Designing an antibody against ComFB

The target is the late competence development protein ComFB from Thiorhodococcus: MPSNIGNYYERLVMECIREAIETDKAPDEAAYIEDLACVALNNLPPRYIRHSIDLASHLSDEEQDRMQRQVNEAVEKARMTIQRRSEDRDQNLD

The starting binder is an antibody Fv with a heavy and a light chain: VH: QVQLVQSGAEVKKPGASVKVSCKASGYTFTEYLMTWVRQAPGQGLEWMGWIDPEDGETNYAQRLQGRVTMTTDTSTSTAYMELRSLRSDDTAVYYCARDRPPHAKNSNPRLGPWGQGTLVTVSS VL: DIQMTQSPSSLSASVGDRVTITCRASQSIDSRLNWYQQKPGKAPKLLISAAGLLRSGVPSRFSGSGSGTDFTLTISSLQPDDFATYYCQQGVNYPLTFGQGTKLEIK

Computed backbone of the complex, before any changes:
Amino acid sequence: MPSNIGNYYERLVMECIREAIETDKAPDEAAYIEDLACVALNNLPPRYIRHSIDLASHLSDEEQDRMQRQVNEAVEKARMTIQRRSEDRDQNLD
Amino acid sequence: QVQLVQSGAEVKKPGASVKVSCKASGYTFTEYLMTWVRQAPGQGLEWMGWIDPEDGETNYAQRLQGRVTMTTDTSTSTAYMELRSLRSDDTAVYYCARDRPPHAKNSNPRLGPWGQGTLVTVSS
Amino acid sequence: DIQMTQSPSSLSASVGDRVTITCRASQSIDSRLNWYQQKPGKAPKLLISAAGLLRSGVPSRFSGSGSGTDFTLTISSLQPDDFATYYCQQGVNYPLTFGQGTKLEIK
Repeated sequence: MPSNIGNYYERLVMECIREAIETDKAPDEAAYIEDLACVALNNLPPRYIRHSIDLASHLSDEEQDRMQRQVNEAVEKARMTIQRRSEDRDQNLD
Repeated sequence: QVQLVQSGAEVKKPGASVKVSCKASGYTFTEYLMTWVRQAPGQGLEWMGWIDPEDGETNYAQRLQGRVTMTTDTSTSTAYMELRSLRSDDTAVYYCARDRPPHAKNSNPRLGPWGQGTLVTVSS
Repeated sequence: DIQMTQSPSSLSASVGDRVTITCRASQSIDSRLNWYQQKPGKAPKLLISAAGLLRSGVPSRFSGSGSGTDFTLTISSLQPDDFATYYCQQGVNYPLTFGQGTKLEIK
């Protein structure tokens, strides 16, 4: 993968995860953060661009708001998915 | 918006005690551990212990066991650290810092925000 | 107790330089490492948690990496505001232990 392209949603997802951790809605642990990011990104449409600065300068306020809502929903679903997996493992330890 | 405000500087003689206060605002005081850290002049950071404001449980650094007492007053959202039998090597800036929630599963301890620090000078 | 060793203990650098500070744990701590910045006369400020998570309000020129026993804090383009002492801290268990600090002086 060329180093000059990336998925714009990666930045938005990490900003959302950071806020969740700073408000103690999620554990501040690297393995958890990585799992959360992967699950969230896999529930978002791909938005590959050549470095993120170009995209931000061309988004309308409405598009930015929509993308932010998509990210918030994907991260929340990811939190629930990871919590469900943890609860299923605990129940299966019997 | 989260603030920890500590009591003012103190000058003590060897053998005395000091009690430093730390008033919290901007968050639910009982949901987080409160940690105390000290820093001798020109030196690094030394963890002293924590207190759980919900039930008063404490955990003290082993080298301070028997000399330190941490308490809270939940009605004023204030933590206290008392250090007894002061020695000259207890001269330091004493910080309170908000630690992790005590009940958070897999939560890594990390500290923030911090109080502004309280200089305690122990000299004859 | 987990011992934390920082290197170097001090360094001087110019505005615009890339700066790297290292921290070594006496045993594996996975990625449970925090970085703090302390300016003279001020309380420490949490910069990075979980080895690599940049906290809110921290400039993007700061980054952290590593896992296991070896960790780095990097400032990609040093600014005058970065004059401070930096501490690592293991986030595994109590007693919390810190590196001895790295004093960064701007030329």

The site combines a loop, target D24 to E29, with the helices on either side. It is rich in acidic residues, including target E22, D24, D28 and E29, with nonpolar surface at target I21, P27, A30 and I33. Numbering is sequential along each chain. Antibody residues are marked heavy or light, and each candidate is built on and compared with the current lead, initially the starting design. All structures and binding effects here are computed, and none is measured.

The first candidate changes L to M at light position 53 and S to N at light position 56, both in CDR-L2. The leucine rests against target I21 and I33, and the serine hydrogen-bonds to target E22. The pair is predicted to be very harmful. No reliable binding pose emerges, so there are no new contacts to inspect. The branched leucine and small serine may fit better than their longer replacements.

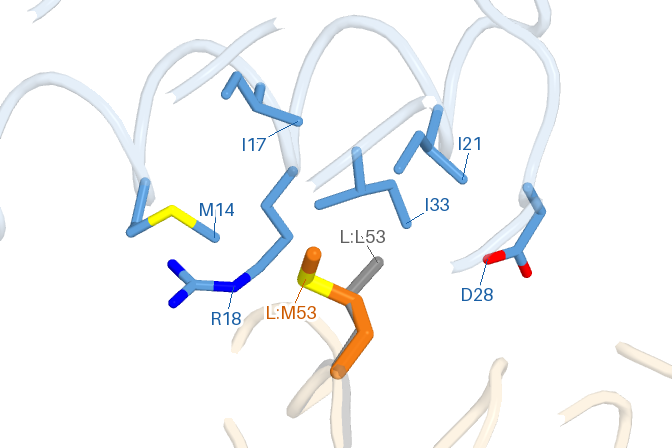
Light L to M at position 53 near target I21 and I33, with the old side chain gray, the new one orange and target residues blue. Dashes in these pictures mark polar contacts in a single prediction; the discussion ignores those that don't recur across predictions.

Next come Y to M at heavy position 32 and R to N at light position 32, in the first CDR of each chain. The tyrosine contacts and hydrogen-bonds to target D24, while the arginine forms a salt bridge with target E29. This is predicted to be severely harmful, and the complex cannot be modelled with confidence. Losing both a hydrogen-bond donor and a positive charge plausibly suits these acids poorly.

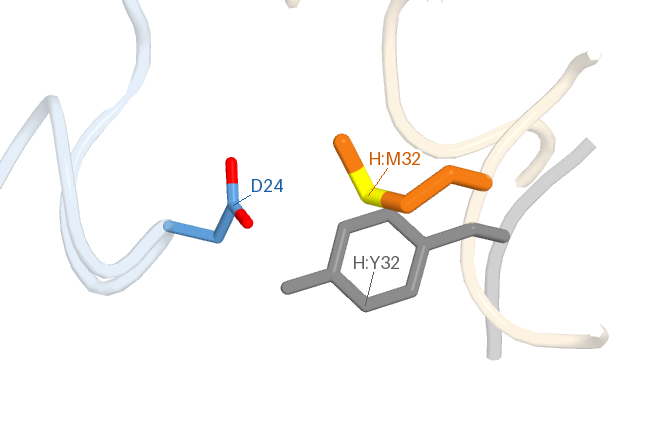
Heavy Y to M at position 32, beside target D24.

The third candidate combines N to H at heavy position 106, in CDR-H3, with R to K at light position 55. The asparagine only grazes target P27 and E29. The arginine lies against target E22 and forms salt bridges with it and target D28. The prediction is strongly harmful, with no dependable pose. Lysine keeps the charge but may be unable to span both acids as arginine's broad guanidinium group does.

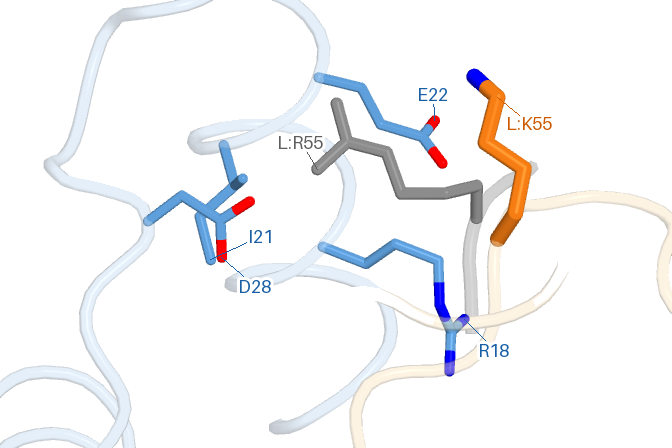
Light R to K at position 55, with target R18, I21, E22 and D28.

Now N to D at heavy position 106, at the fringe of target P27 and E29, accompanies R to Y at light position 32, the partner of target E29. Together they are predicted to be very harmful. The binding arrangement is uncertain, but adding a negative charge and removing a positive one near the same glutamate is a plausible cause.

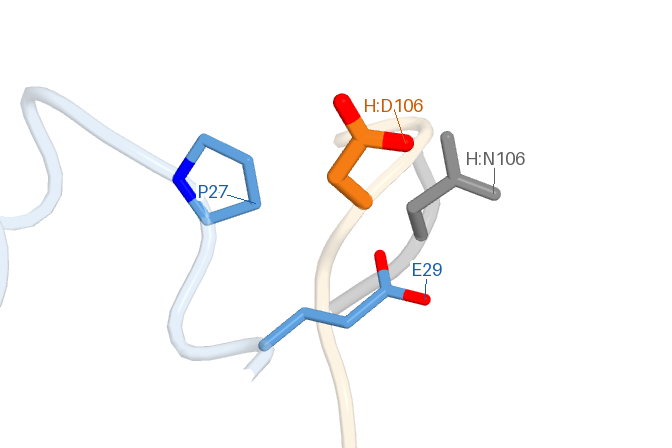
Heavy N to D at position 106, laid onto the earlier design's pose near target P27 and E29.

The fifth candidate has S to T at light position 49 and A to Q at light position 50. The serine, a framework residue bordering CDR-L2, hydrogen-bonds to target D28, and the alanine sits against target E29 and A30. The predicted effect is highly harmful, and no convincing pose results. Both replacements add bulk where the antibody may have little room.

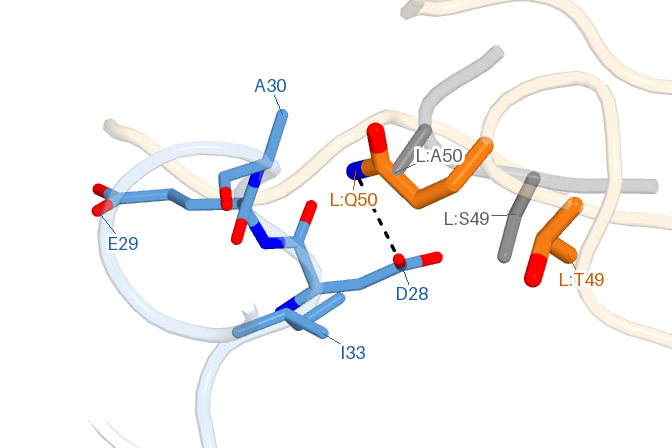
Light S to T at position 49 and A to Q at position 50, with target D28, E29, A30 and I33.

Another pairing is S to Y at light position 49, which bonds to target D28, and L to F at light position 54, which just brushes target R18. It is predicted to be very harmful, again without a trustworthy pose. Tyrosine retains a hydroxyl but carries it much farther out, so crowding is a possible explanation here too.

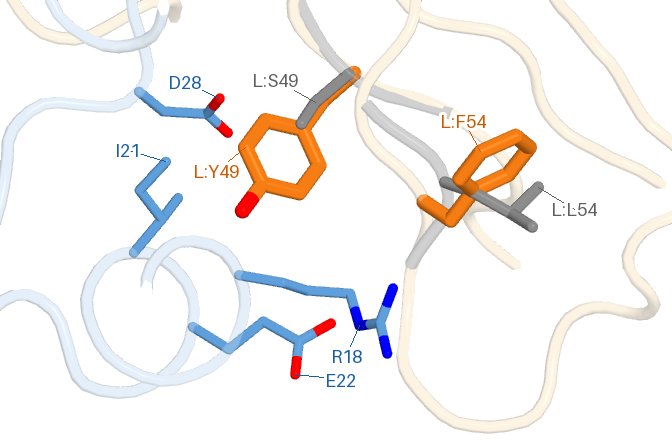
Light S to Y at position 49 and L to F at position 54, laid onto the earlier design's pose near target R18, I21, E22 and D28.

The seventh candidate changes Y to N at heavy position 32 and G to F at light position 52. The tyrosine touches and hydrogen-bonds to target D24, whereas the glycine, in CDR-L2, has no lasting contact. The combination is predicted to be helpful and becomes the current lead. Heavy N32 keeps the hydrogen bond, and light F52 lies across target A30, I33 and E34, although light R32 loses its salt bridge to target E29. Covering the helix surface with a nonpolar ring is a likely source of the gain, but the mutations are not tested separately.

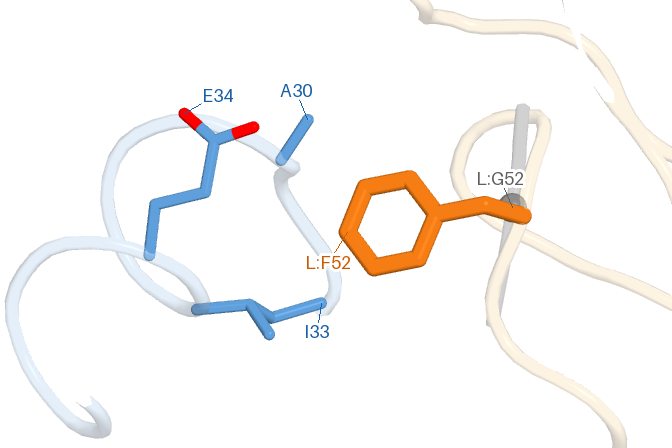
Light G to F at position 52, with target A30, I33 and E34.

In CDR-H3, P to R at heavy position 101 is tried with K to M at heavy position 105. The proline rests on target D24, and the lysine skims target P27. These mutations are predicted to be harmful. Neither new side chain holds a contact. Heavy R100 gains a salt bridge to target D24 and light R32 regains its own, but heavy N32 and light S56 lose hydrogen bonds to target D24 and E22. Proline's rigidity may help position the loop.

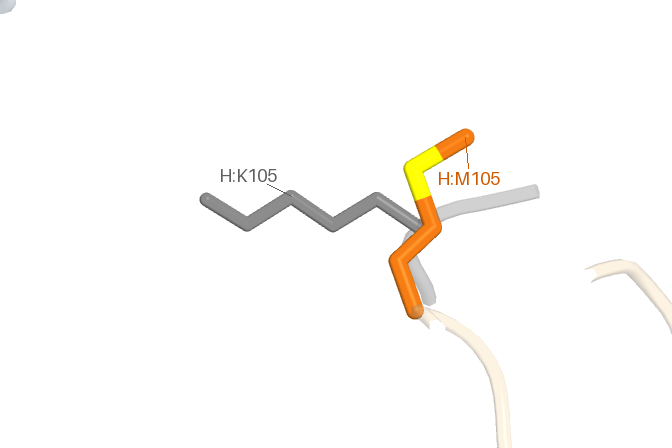
Heavy K to M at position 105, with no target residue close enough to be drawn.

The ninth candidate joins N to Y at heavy position 106, marginally touching target P27 and E29, to R to Q at light position 55, which bridges target E22 and D28. The outcome is predicted to be severely harmful, with no reliable placement of the antibody. Glutamine cannot form salt bridges, a likely cost, though the bulky tyrosine may contribute.

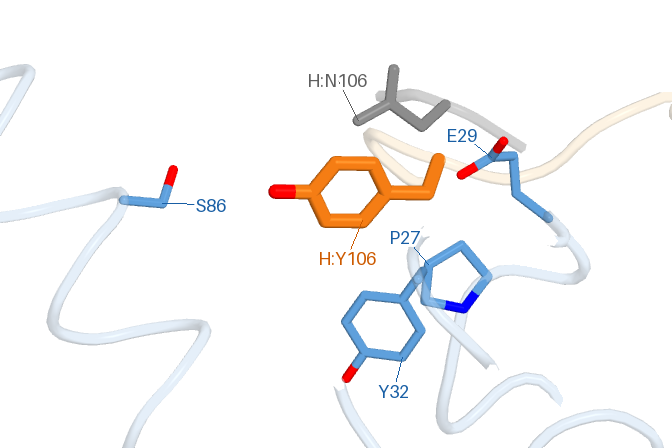
Heavy N to Y at position 106, laid onto the earlier design's pose near target P27, E29, Y32 and S86.

Next are H to K at heavy position 103 and A to Y at heavy position 104, neighbours in CDR-H3 that make no consistent target contact. This pair is predicted to be helpful and joins the current lead. Heavy Y104 lies along target K25, A26 and P27 and hydrogen-bonds to the backbone of target K25, while heavy K103 only grazes target D24. Heavy N108 gains a backbone-to-backbone hydrogen bond with target D28, and the salt bridge from light R32 to target E29 returns. The tyrosine probably helps by gripping the target loop, though the lysine's charge may also suit the acidic surroundings.

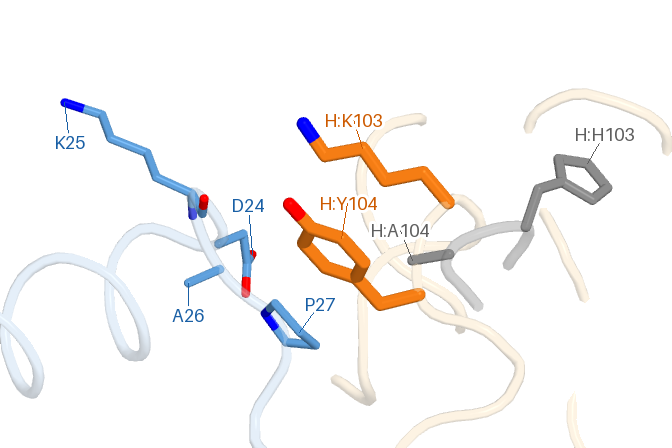
Heavy H to K at position 103 and A to Y at position 104, with target D24, K25, A26 and P27.

The eleventh candidate carries R to M at light position 32, which pairs with target E29, and L to A at light position 54, at the edge of target R18. The prediction is harmful. The methionine finds no stable contact, and the alanine remains as marginal as the leucine. The missing salt bridge is therefore the more apparent cause.

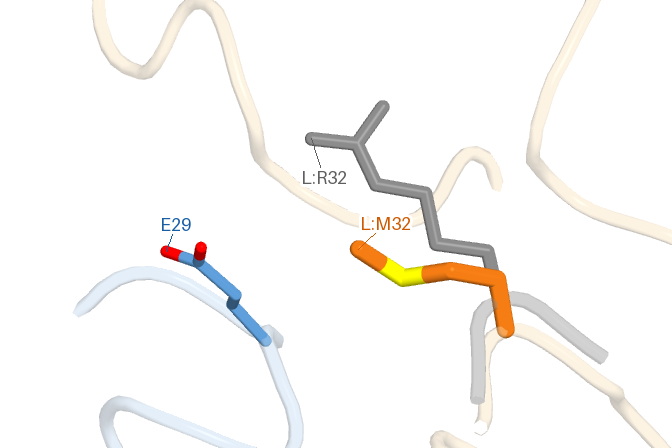
Light R to M at position 32, beside target E29.

Then Y to L at heavy position 104 is paired with S to D at light position 31, in CDR-L1. The tyrosine covers target K25 to P27 and bonds to the backbone there, while the serine lightly touches target A30. This is predicted to be very harmful, and the pose becomes uncertain. Leucine lacks both the ring and the hydroxyl, and aspartate may be repelled by the acidic site.

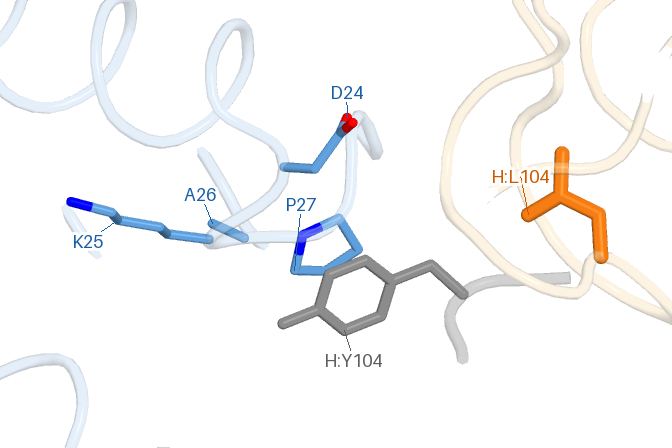
Heavy Y to L at position 104, laid onto the earlier design's pose near target D24, K25, A26 and P27.

The thirteenth candidate makes F to I at light position 52 and L to F at light position 54. The original phenylalanine spans target A30, I33 and E34, and the leucine brushes target R18. The exchange is predicted to be strongly harmful. Light I52 reaches only target E34, and light F54 is still peripheral. Light L53 picks up target I33, apparently without compensating. A broad ring seems to cover this helix better than a branched side chain.

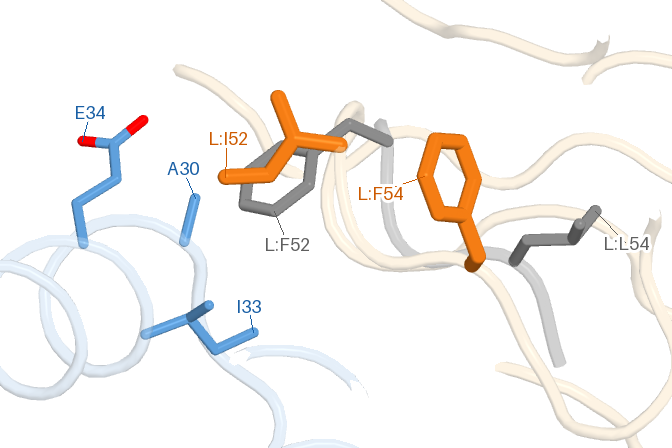
Light F to I at position 52 and L to F at position 54, with target A30, I33 and E34.

Here D to S at heavy position 99, a CDR-H3 residue with no sustained target contact, comes with R to F at light position 55, the partner of target E22 and D28. A large harmful effect is predicted, and no credible pose appears. Like lysine and glutamine, phenylalanine may fail to reproduce arginine's bridging, although each of these replacements comes with a second mutation.

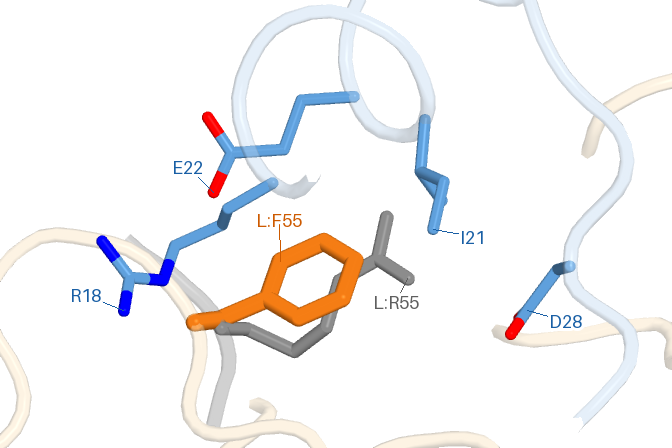
Light R to F at position 55, with target R18, I21, E22 and D28.

The fifteenth candidate introduces S to Y at heavy position 107 and L to W at light position 53. The serine skims target P27 to E29, and the leucine now rests on target R18 and I21. The pair is predicted to be very harmful. Yet heavy Y107 contacts target P27 and E29, light W53 extends to target M14 and I33, and heavy R100 gains bonds to target D24 and A26. Meanwhile, light A50 leaves target A30, light F52 leaves target I33, and heavy N108 exchanges its backbone bond to target D28 for a side-chain one. The larger residues may displace well-fitted neighbours, though the contacts do not explain so large a loss.

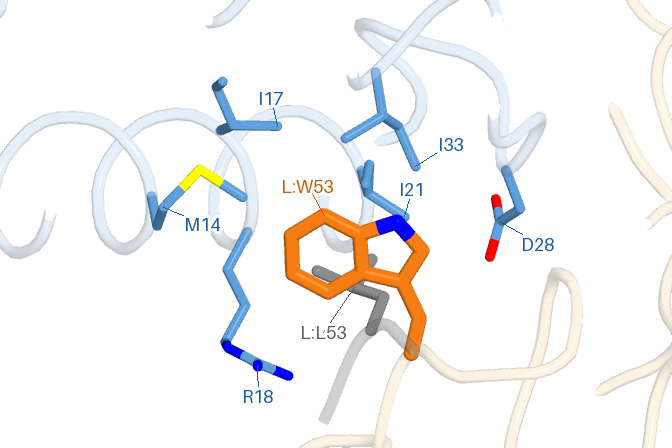
Light L to W at position 53, with target M14, R18, I21 and I33.

Now L to D is made at both light positions 53 and 54. The first leucine lies on target R18 and I21, and the second scarcely reaches target R18. The result is predicted to be severely harmful, with no dependable pose. Despite the nearby target arginine, carboxylates probably sit badly against target I21 and near the site's acids.

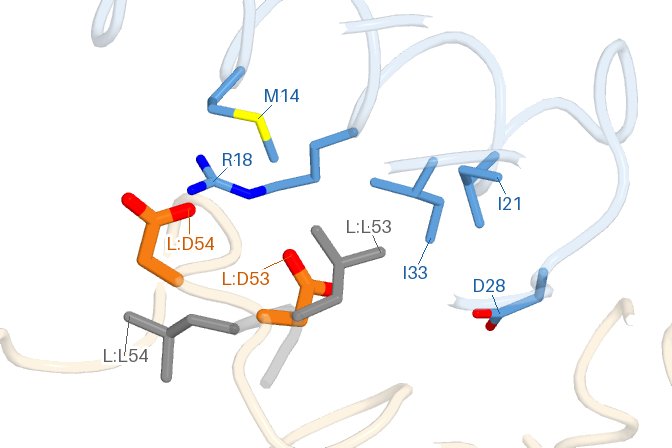
Light L to D at positions 53 and 54, laid onto the earlier design's pose near target M14, R18, I21, D28 and I33.

The seventeenth candidate changes P to M at heavy position 101 and N to S at heavy position 108. The proline contacts target D24, and the asparagine's backbone hydrogen-bonds to target D28 and E29. These are predicted to be very harmful. The methionine holds no contact, and the serine only grazes target D28. Heavy N32 and Y104 lose their hydrogen bonds and light R32 its salt bridge, despite new contacts from heavy R100 to target D24 and heavy N106 to target E29. Such scattered losses suggest a shift in CDR-H3.

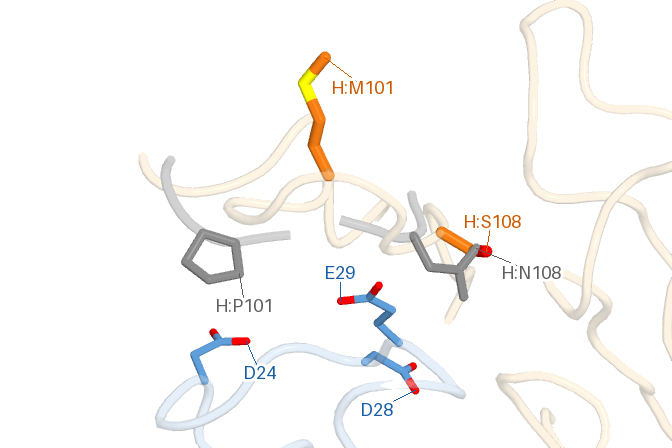
Heavy P to M at position 101 and N to S at position 108, with target D24, D28 and E29.

The best design overall is the tenth candidate, carrying heavy N32, K103 and Y104 and light F52. It is predicted to bind far better than the start, with moderate confidence in the modelled interface.

Its sequence is: VH: QVQLVQSGAEVKKPGASVKVSCKASGYTFTENLMTWVRQAPGQGLEWMGWIDPEDGETNYAQRLQGRVTMTTDTSTSTAYMELRSLRSDDTAVYYCARDRPPKYKNSNPRLGPWGQGTLVTVSS VL: DIQMTQSPSSLSASVGDRVTITCRASQSIDSRLNWYQQKPGKAPKLLISAAFLLRSGVPSRFSGSGSGTDFTLTISSLQPDDFATYYCQQGVNYPLTFGQGTKLEIK

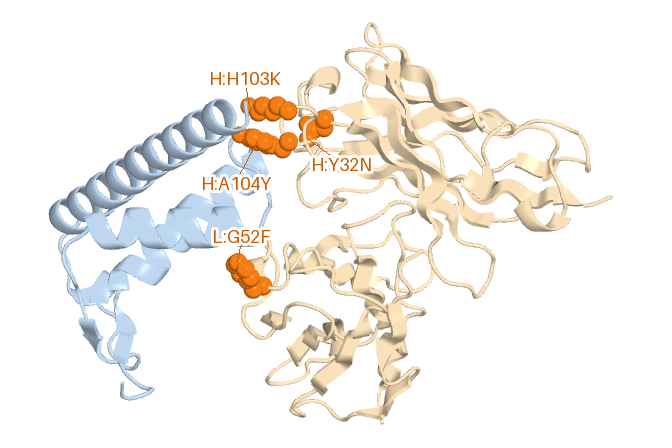
The whole final complex, with the target pale blue, the binder pale orange and side chains that differ from the start as orange spheres.

The predictions favor a binder that meets this target's acids with arginines: light R55 for target E22 and D28, light R32 for target E29, and heavy R110, never mutated here, for target D24 and D28. Small hydrogen-bonding residues support them, with heavy N32 at target D24, light S49 at target D28 and light S56 at target E22. Heavy P101 and N108 appear to keep CDR-H3 seated on the target loop.

The predictions also favor aromatic rings in particular places: tyrosine at heavy position 104 along target K25 to P27, and phenylalanine at light position 52 over target A30, I33 and E34. Light position 53 seems best served by leucine against target R18 and I21. They disfavor added negative charge, replacement of the bridging arginines, and extra bulk at light positions 49, 50 and 53. Because every candidate carries paired mutations, each preference for a single position remains an inference.